User: What surface of Mini-ribonuclease 3 from Bacillota does this nanobody cover?

Target: MEQNQAPLCDRGQIQMLAYAYMGDALYDAFVRDRLIRRHPGETAHQLHLRAVRVVRCGAQAKTALGILDSLTPQERDIFRRGRNAKSPTVPKNADVGEYRLATGFEALLGYLHLHGNGERLQEILALCEAQGWEDE

Starting nanobody: QVQLVESGGGLVQAGGSLRLSCAASGFTFSYAAMAWYRQAPGKEREWVAAIALSTGYAKYADSVKGRFTISRDNAKNTVYLQMNSLKPEDTAVYYCYVSASNFYWGQGTQVTVSA

The two are predicted to dock like this:
């Protein structure tokens, strides 16, 4: 494809929680890809245990805070709007603040993906990985 | 194929300085993150510093802030770690790391800081 699709919508056709829905899958896929490559002899169960430590809300919240200074003003705005989006269900055992930070992070990733910013998305994911994941 | 070659390690007295280099080849040097990690004998590898290659944005572990500076020269495909005010606890093998479409480690360079 020569030219990108027109941006979906920058003013609310796609809800922030839909961006987060996409970003959750993107981050999980990235984490699984890297953990498999780092630990090629481990079983799927062992890899799952590692992945949970990285993708749980608390870990994502710390990751998001660690890269905030690397974000453009627009990216920070998307993160903030995702963090502040009202979810009809918050997981019963989650810290609400960490859940919201994780949602903002995922919304940013989903937004970048759906608006054709794949190189920037990859750079943000690379920076998150390059600083090391807390629960490795 | 991606290759990372570290250099610049050696023996130095406490309070001294060293500059590590990591020459990279085999990937596009614009949209990746590179890092330095270190591993002391009998310890887990630990992150030291990272840099986003497109912007130059750098981040440091608390233990090295103010003493170490990570930088890059995209024209030379090289990342540097300037290490000042070195302490014996900085003794380790230092590894260059790149995260791009895949990840890669260098072979490491020994840094030894004597009291």
């Amino acid at each position: 494809m020569e030219q990108n699709q027109a941006p979906l919508c920058d003013r609310g056709q796609i809800q922030m929680l839909a961006y987060a829905y996409m970003g959750d899958a993107l981050y999980d896929a990235f984490v699984r890809d890297r953990l498999i490559r780092r630990h090629p002899g481990e079983t799927a169960h062992q890899l799952h245990l590692r992945a949970v430590r990285v993708v749980r809300c608390g870990a994502q919240a710390k990751t998001a805070l660690g890269i905030l200074d690397s974000l453009t003003p627009q990216e920070r705005d998307i993160f903030r709007r995702g963090r502040n989006a009202k979810s009809p269900t918050v997981p019963k055992n989650a810290d609400v603040g960490e859940y919201r930070l994780a949602t903002g992070f995922e919304a940013l990733l989903g937004y970048l993906h759906l608006h054709g910013n794949g190189e920037r998305l990859q750079e943000i994911l690379a920076l998150c990985e390059a600083q090391g994941w807390e629960d490795e | 194929q991606v290759q990372l070659v570290e250099s610049g390690g050696g023996l130095v007295q406490a309070g001294g300085s060293l500059r590590l280099s990591c020459a990279a080849s085999g990937f596009t040097f614009s949209y990746a993150a590179m890092a330095w990690y270190r591993q002391a004998p009998g310890k887990e590898r630990e992150w030291v510093a990272a840099i986003a290659l497109s912007t130059g944005y750098a981040k440091y572990a608390d233990s090295v802030k103010g003493r170490f500076t990570i930088s890059r020269d995209n024209a030379k495909n090289t990342v540097y770690l300037q290490m000042n005010s070195l302490k014996p606890e900085d003794t380790a093998v230092y590894y260059c790391y790149v995260s791009a479409s895949n990840f890669y480690w260098g072979q490491g360079t020994q840094v030894t800081v004597s009291a």

Model: It covers a mostly helical face. The target's A126, L127 and A130 form a nonpolar patch, flanked by acidic E119, E123 and E129, basic R34, R37 and R38, and the stretch from G66 to S70. Numbering is sequential along each chain, with no antibody scheme. All structures and binding effects here are computed predictions, not laboratory measurements.

User: Call the best design so far the incumbent, and build each variant on it. What do Y57→K and A100→Y do?

Model: The variant is predicted to bind far more weakly than the start. The binder's Y57, in CDR2, rests against target D69, S70 and L127, while the backbone of A100, in CDR3, hydrogen-bonds to target R34 and Q122. The variant has no reliable placement, so neither the lost ring nor the added bulk can be singled out.

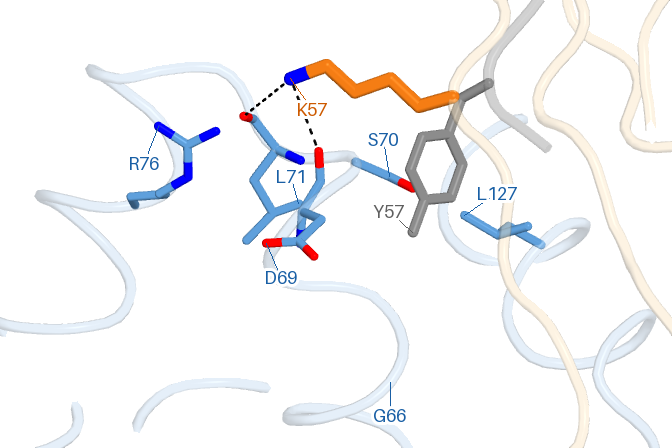
Y57→K near target D69, S70 and L127, with the old side chain gray, the new one orange and target residues blue. In every panel, a dashed line is a polar contact in that particular model; a bond that most other predictions lack is treated as absent in the text.

User: What about Y57→F alone?

Model: The calculation favors it, and it becomes the incumbent. Phenylalanine keeps the same target neighbors, suggesting that the ring is useful and the hydroxyl dispensable. Elsewhere, binder Y31 and K59 gain hydrogen bonds to target E119 and Q131, respectively.

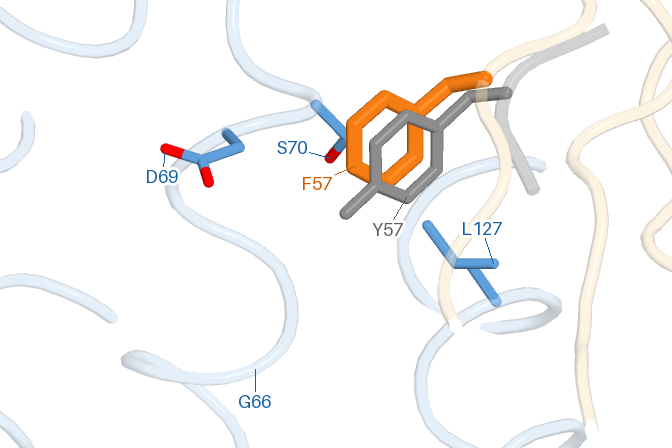
Y57→F beside target D69, S70 and L127.

User: And S30→R with A33→M, in CDR1?

Model: This pair is far inferior by the score. Binder position 30 only grazes target E123 with either side chain. Methionine extends alanine's contact with target A126 and L127 to A130, but binder A35 loses its packing there, and Y37 its hydrogen bond to that residue's backbone. The longer side chain may displace its neighbors in this setting.

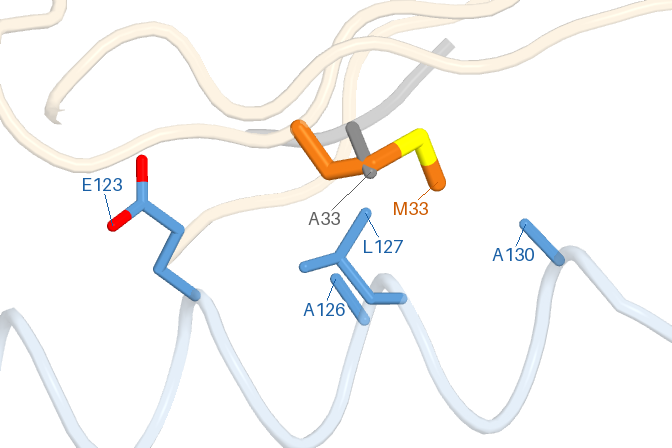
A33→M with target A126, L127 and A130.

User: How does A32→G, A33→M, F57→W and F103→A fare as a set?

Model: It gives a better predicted binder, and all four substitutions carry forward. The backbones of binder G32 and L53 gain hydrogen bonds to target E123, and M33 again spans the nonpolar patch. W57 offers a larger ring to target D69, S70 and L127. In CDR3, A103 meets target R34, where phenylalanine lay against R37 and R38.

The L53 bond and the losses at binder A35 and Y37 also occur in the previous variant, so they cannot explain the difference. Glycine may help the loop accommodate methionine, though no substitution is isolated.

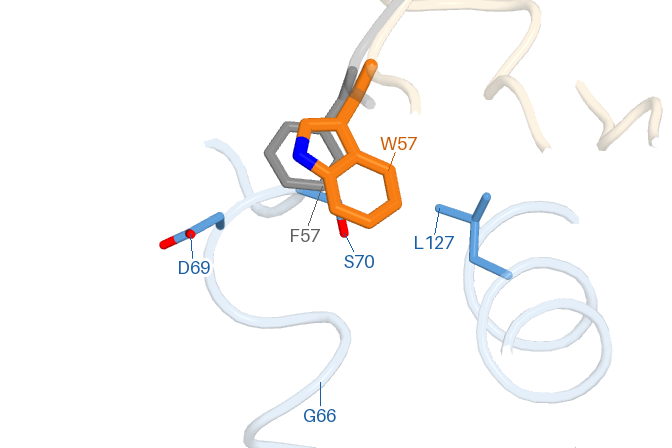
F57→W beside target D69, S70 and L127.

User: What happens with I51→Y and A52→Y in CDR2?

Model: The calculation strongly disfavors them. Binder position 51 loses its marginal touch on target L127. Y52 keeps alanine's neighbors, reaches target A126 and hydrogen-bonds to the E123 backbone. However, binder G32 loses its bond to target E123, and M33 leaves target L127. The added bulk seems to make new contacts at the expense of more useful ones.

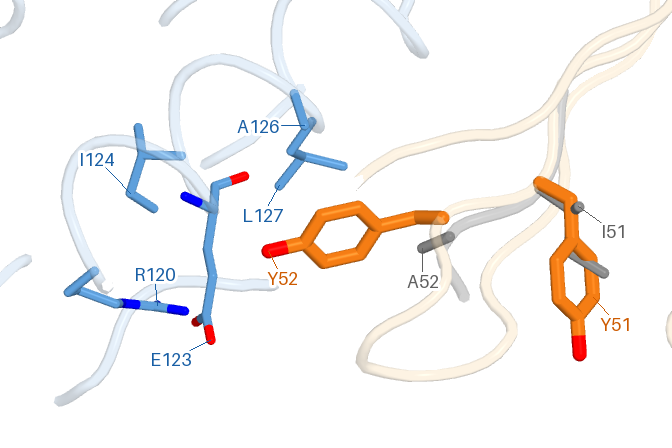
A52→Y and I51→Y near target E123, A126 and L127, with the old binder laid onto the new pose.

User: Suppose we take Y31→Q, M33→L, K59→L and Y97→F?

Model: Predicted binding is much weaker, with no dependable pose. In the incumbent, Y31 lies against target E119 and R120, and M33 covers the nonpolar patch. Binder K59 hydrogen-bonds to target G66 and Q131, and Y97 to target E129. Leucine and phenylalanine side chains cannot make those bonds, which may contribute.

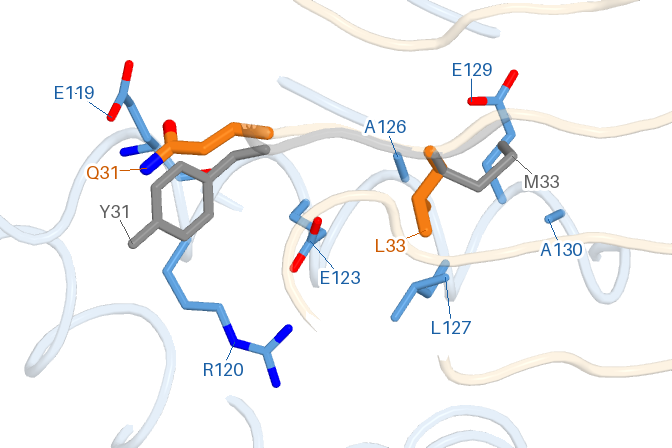
M33→L and Y31→Q, laid onto the earlier design's pose, near target E119, R120, L127 and A130.

User: How about G32→A, M33→A, S101→R and A103→L?

Model: That is a poorer predicted binder. Restoring the alanines removes position 32's backbone bond to target E123 and position 33's reach to target A130. Binder R101 only brushes target R34, while L103 adds contact with target R37. The CDR1 losses plausibly outweigh that gain.

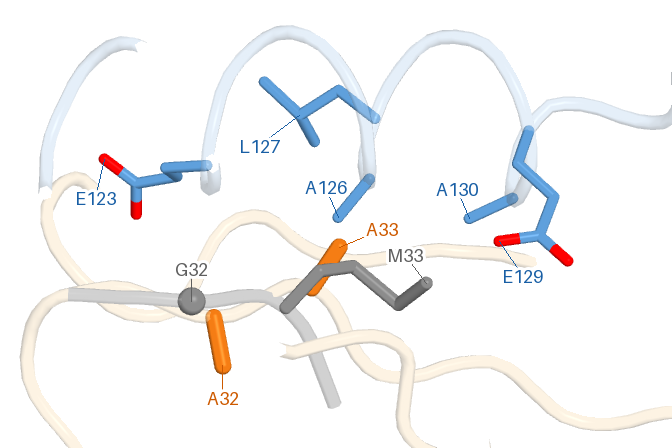
M33→A and G32→A with target E123, A126, L127 and A130.

User: What comes of I51→L, S54→G, S99→T and A100→Y?

Model: By the score, the variant is far inferior, and its position on the target is uncertain. The incumbent's I51 hardly meets the target, but S54 hydrogen-bonds to target E123, S99 to target R34 and E129, and the A100 backbone to target R34. Glycine removes a bonding hydroxyl, and the larger CDR3 residues may crowd their site. Both variants containing A100→Y fare badly, though neither tests it alone.

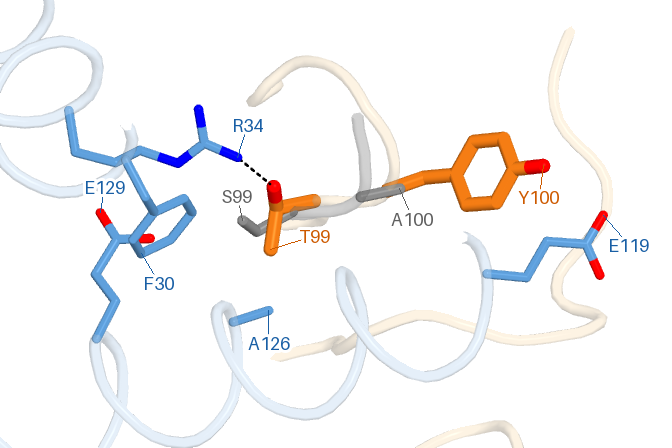
S99→T and A100→Y near target F30, R34, A126 and E129.

User: And G32→Y by itself?

Model: It is predicted to bind far more weakly. The binder's glycine bonds to target E123 through its backbone, whereas tyrosine yields no trustworthy pose. This single substitution suggests that the position needs a very small residue or glycine's backbone freedom.

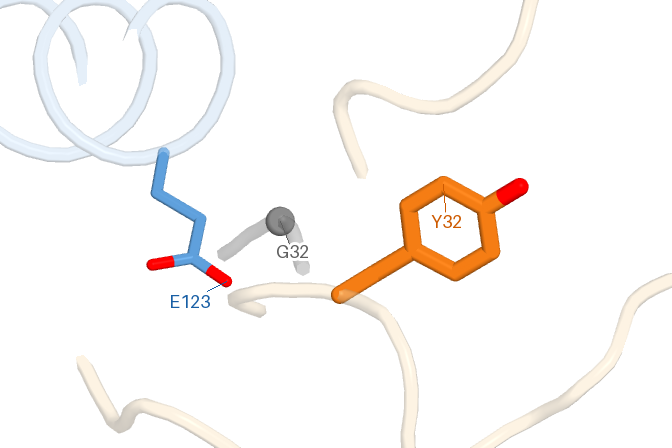
G32→Y beside target E123.

User: What do T55→N and A100→S do?

Model: This variant is superior by the score and becomes the incumbent. Binder N55, in CDR2, skims target S70 as well as R120, and S100 keeps the backbone bond to target R34. Small polar residues may suit these polar surroundings, but the contacts do not explain the gain.

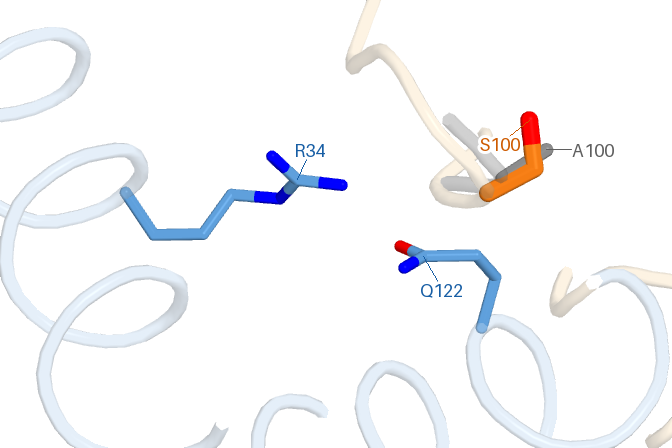
A100→S with target R34 and Q122.

User: How do F29→S and S30→R compare with that?

Model: The variant is predicted to bind more tightly, so both are kept. Binder F29 has no stable target contact, while S29 lightly touches target E119. Position 30 still only grazes target E123. Arginine may complement this acidic area, but it also appears in the strongly disfavored pairing with A33→M, so any benefit would depend on context.

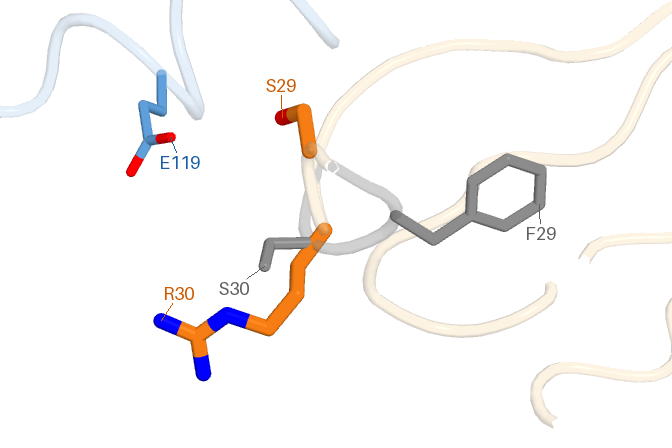
S30→R and F29→S near target E119.

User: What about N55→D?

Model: The calculation disfavors it, so the binder keeps N55. Aspartate retains the faint contact with target S70 and loses the one with R120. It forms no salt bridge, and an unpaired negative charge may be costly on this largely acidic side of the site.

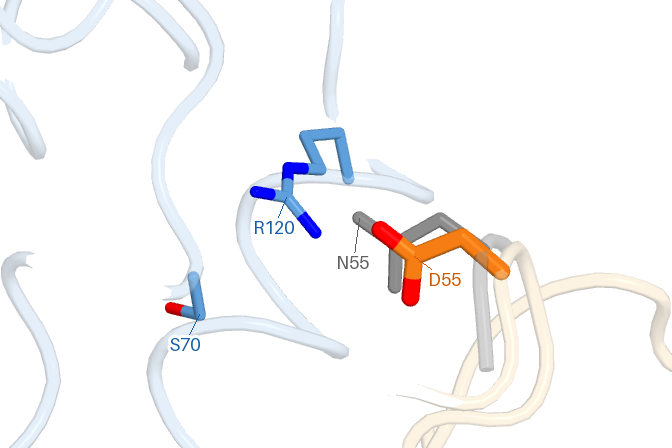
N55→D with target S70 and R120.

User: And Y31→D with S99→G?

Model: The result is a much poorer predicted binder. The binder's Y31 lies across target E119, R120 and E123, whereas aspartate puts a like charge near E119. Glycine gives up serine's hydrogen bonds to target R34 and E129, and binder G32 and L53 lose theirs to target E123. Repulsion and lost bonds probably both matter.

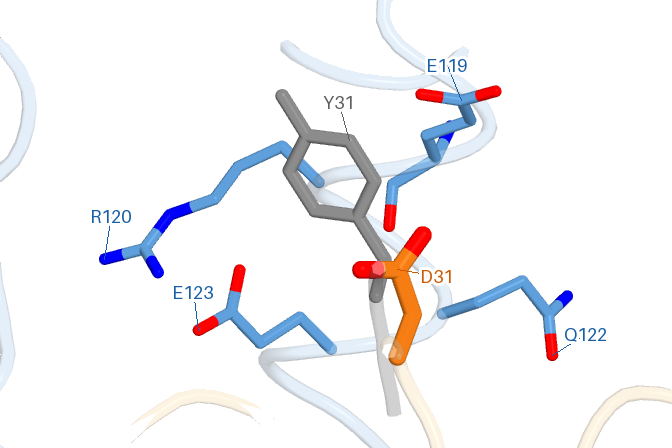
Y31→D near target E119, R120 and E123.

User: What is the effect of S29→D and G32→P?

Model: They are heavily disfavored by the calculation. Binder position 29 loses its light touch on target E119, and positions 32, 53 and 54 all lose their backbone bonds to target E123. Proline has no amide hydrogen to donate and restricts the loop, a likely cause, although aspartate may contribute.

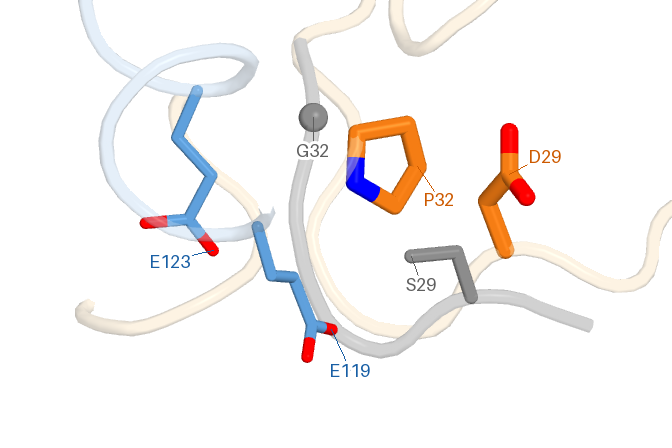
G32→P and S29→D near target E119 and E123.

User: How about S54→A, S99→R, S100→D and N102→S?

Model: This variant is predicted to bind much more weakly, and no credible complex emerges. Each replaced binder residue makes hydrogen bonds: S54 to target E123, S99 to target R34 and E129, S100 to target R34, and N102 to target R37. Losing a hydroxyl at 54 or fitting arginine into serine's space could hurt, but the effects cannot be separated.

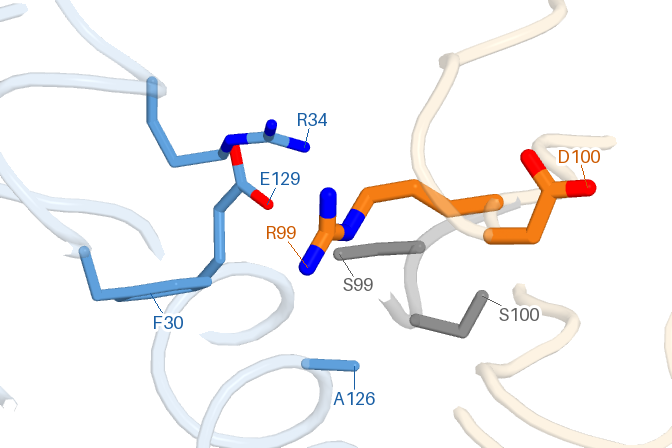
S99→R and S100→D near target F30, R34, A126 and E129.

User: Which design is best overall?

Model: The incumbent that gains F29→S and S30→R is best, and it is a far better predicted binder than the start, with a confidently modelled interface. It also carries A32→G, A33→M, T55→N, Y57→W, A100→S and F103→A.

Final nanobody: QVQLVESGGGLVQAGGSLRLSCAASGFTSRYGMMAWYRQAPGKEREWVAAIALSNGWAKYADSVKGRFTISRDNAKNTVYLQMNSLKPEDTAVYYCYVSSSNAYWGQGTQVTVSA

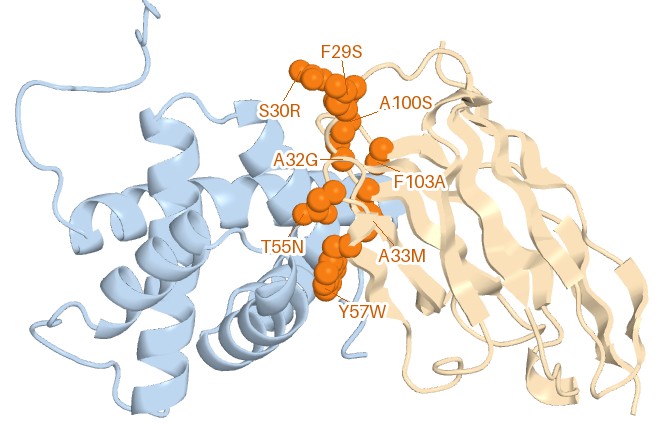
The whole final complex, with the target pale blue, the binder pale orange and side chains that differ from the start as orange spheres.

User: So what does this target want from a binder?

Model: The predictions favor nonpolar packing surrounded by hydrogen bonds. Binder M33, in the company of G32, covers target A126, L127 and A130, helped by small A52 and framework W47. Aromatic rings suit the flanks, with binder W57 against target I67, D69, S70 and L127, and Y31 across target E119 and R120.

Target E123 takes hydrogen bonds from the binder's backbone at 32, 53 and 54 and from the S54 hydroxyl. Binder Y37, Y97, S99, S100 and N102 provide neutral polar partners for target R34, R37, R38 and E129, while binder K59 bonds to the target's G66 backbone.

The calculations disfavor tyrosine at binder position 32 and aspartate at 55. Combined substitutions also argue, less directly, against proline at 32, negative charge at 31, bulk at 51, 52, 99 or 100, and removing the hydroxyls that bond to the target's glutamates.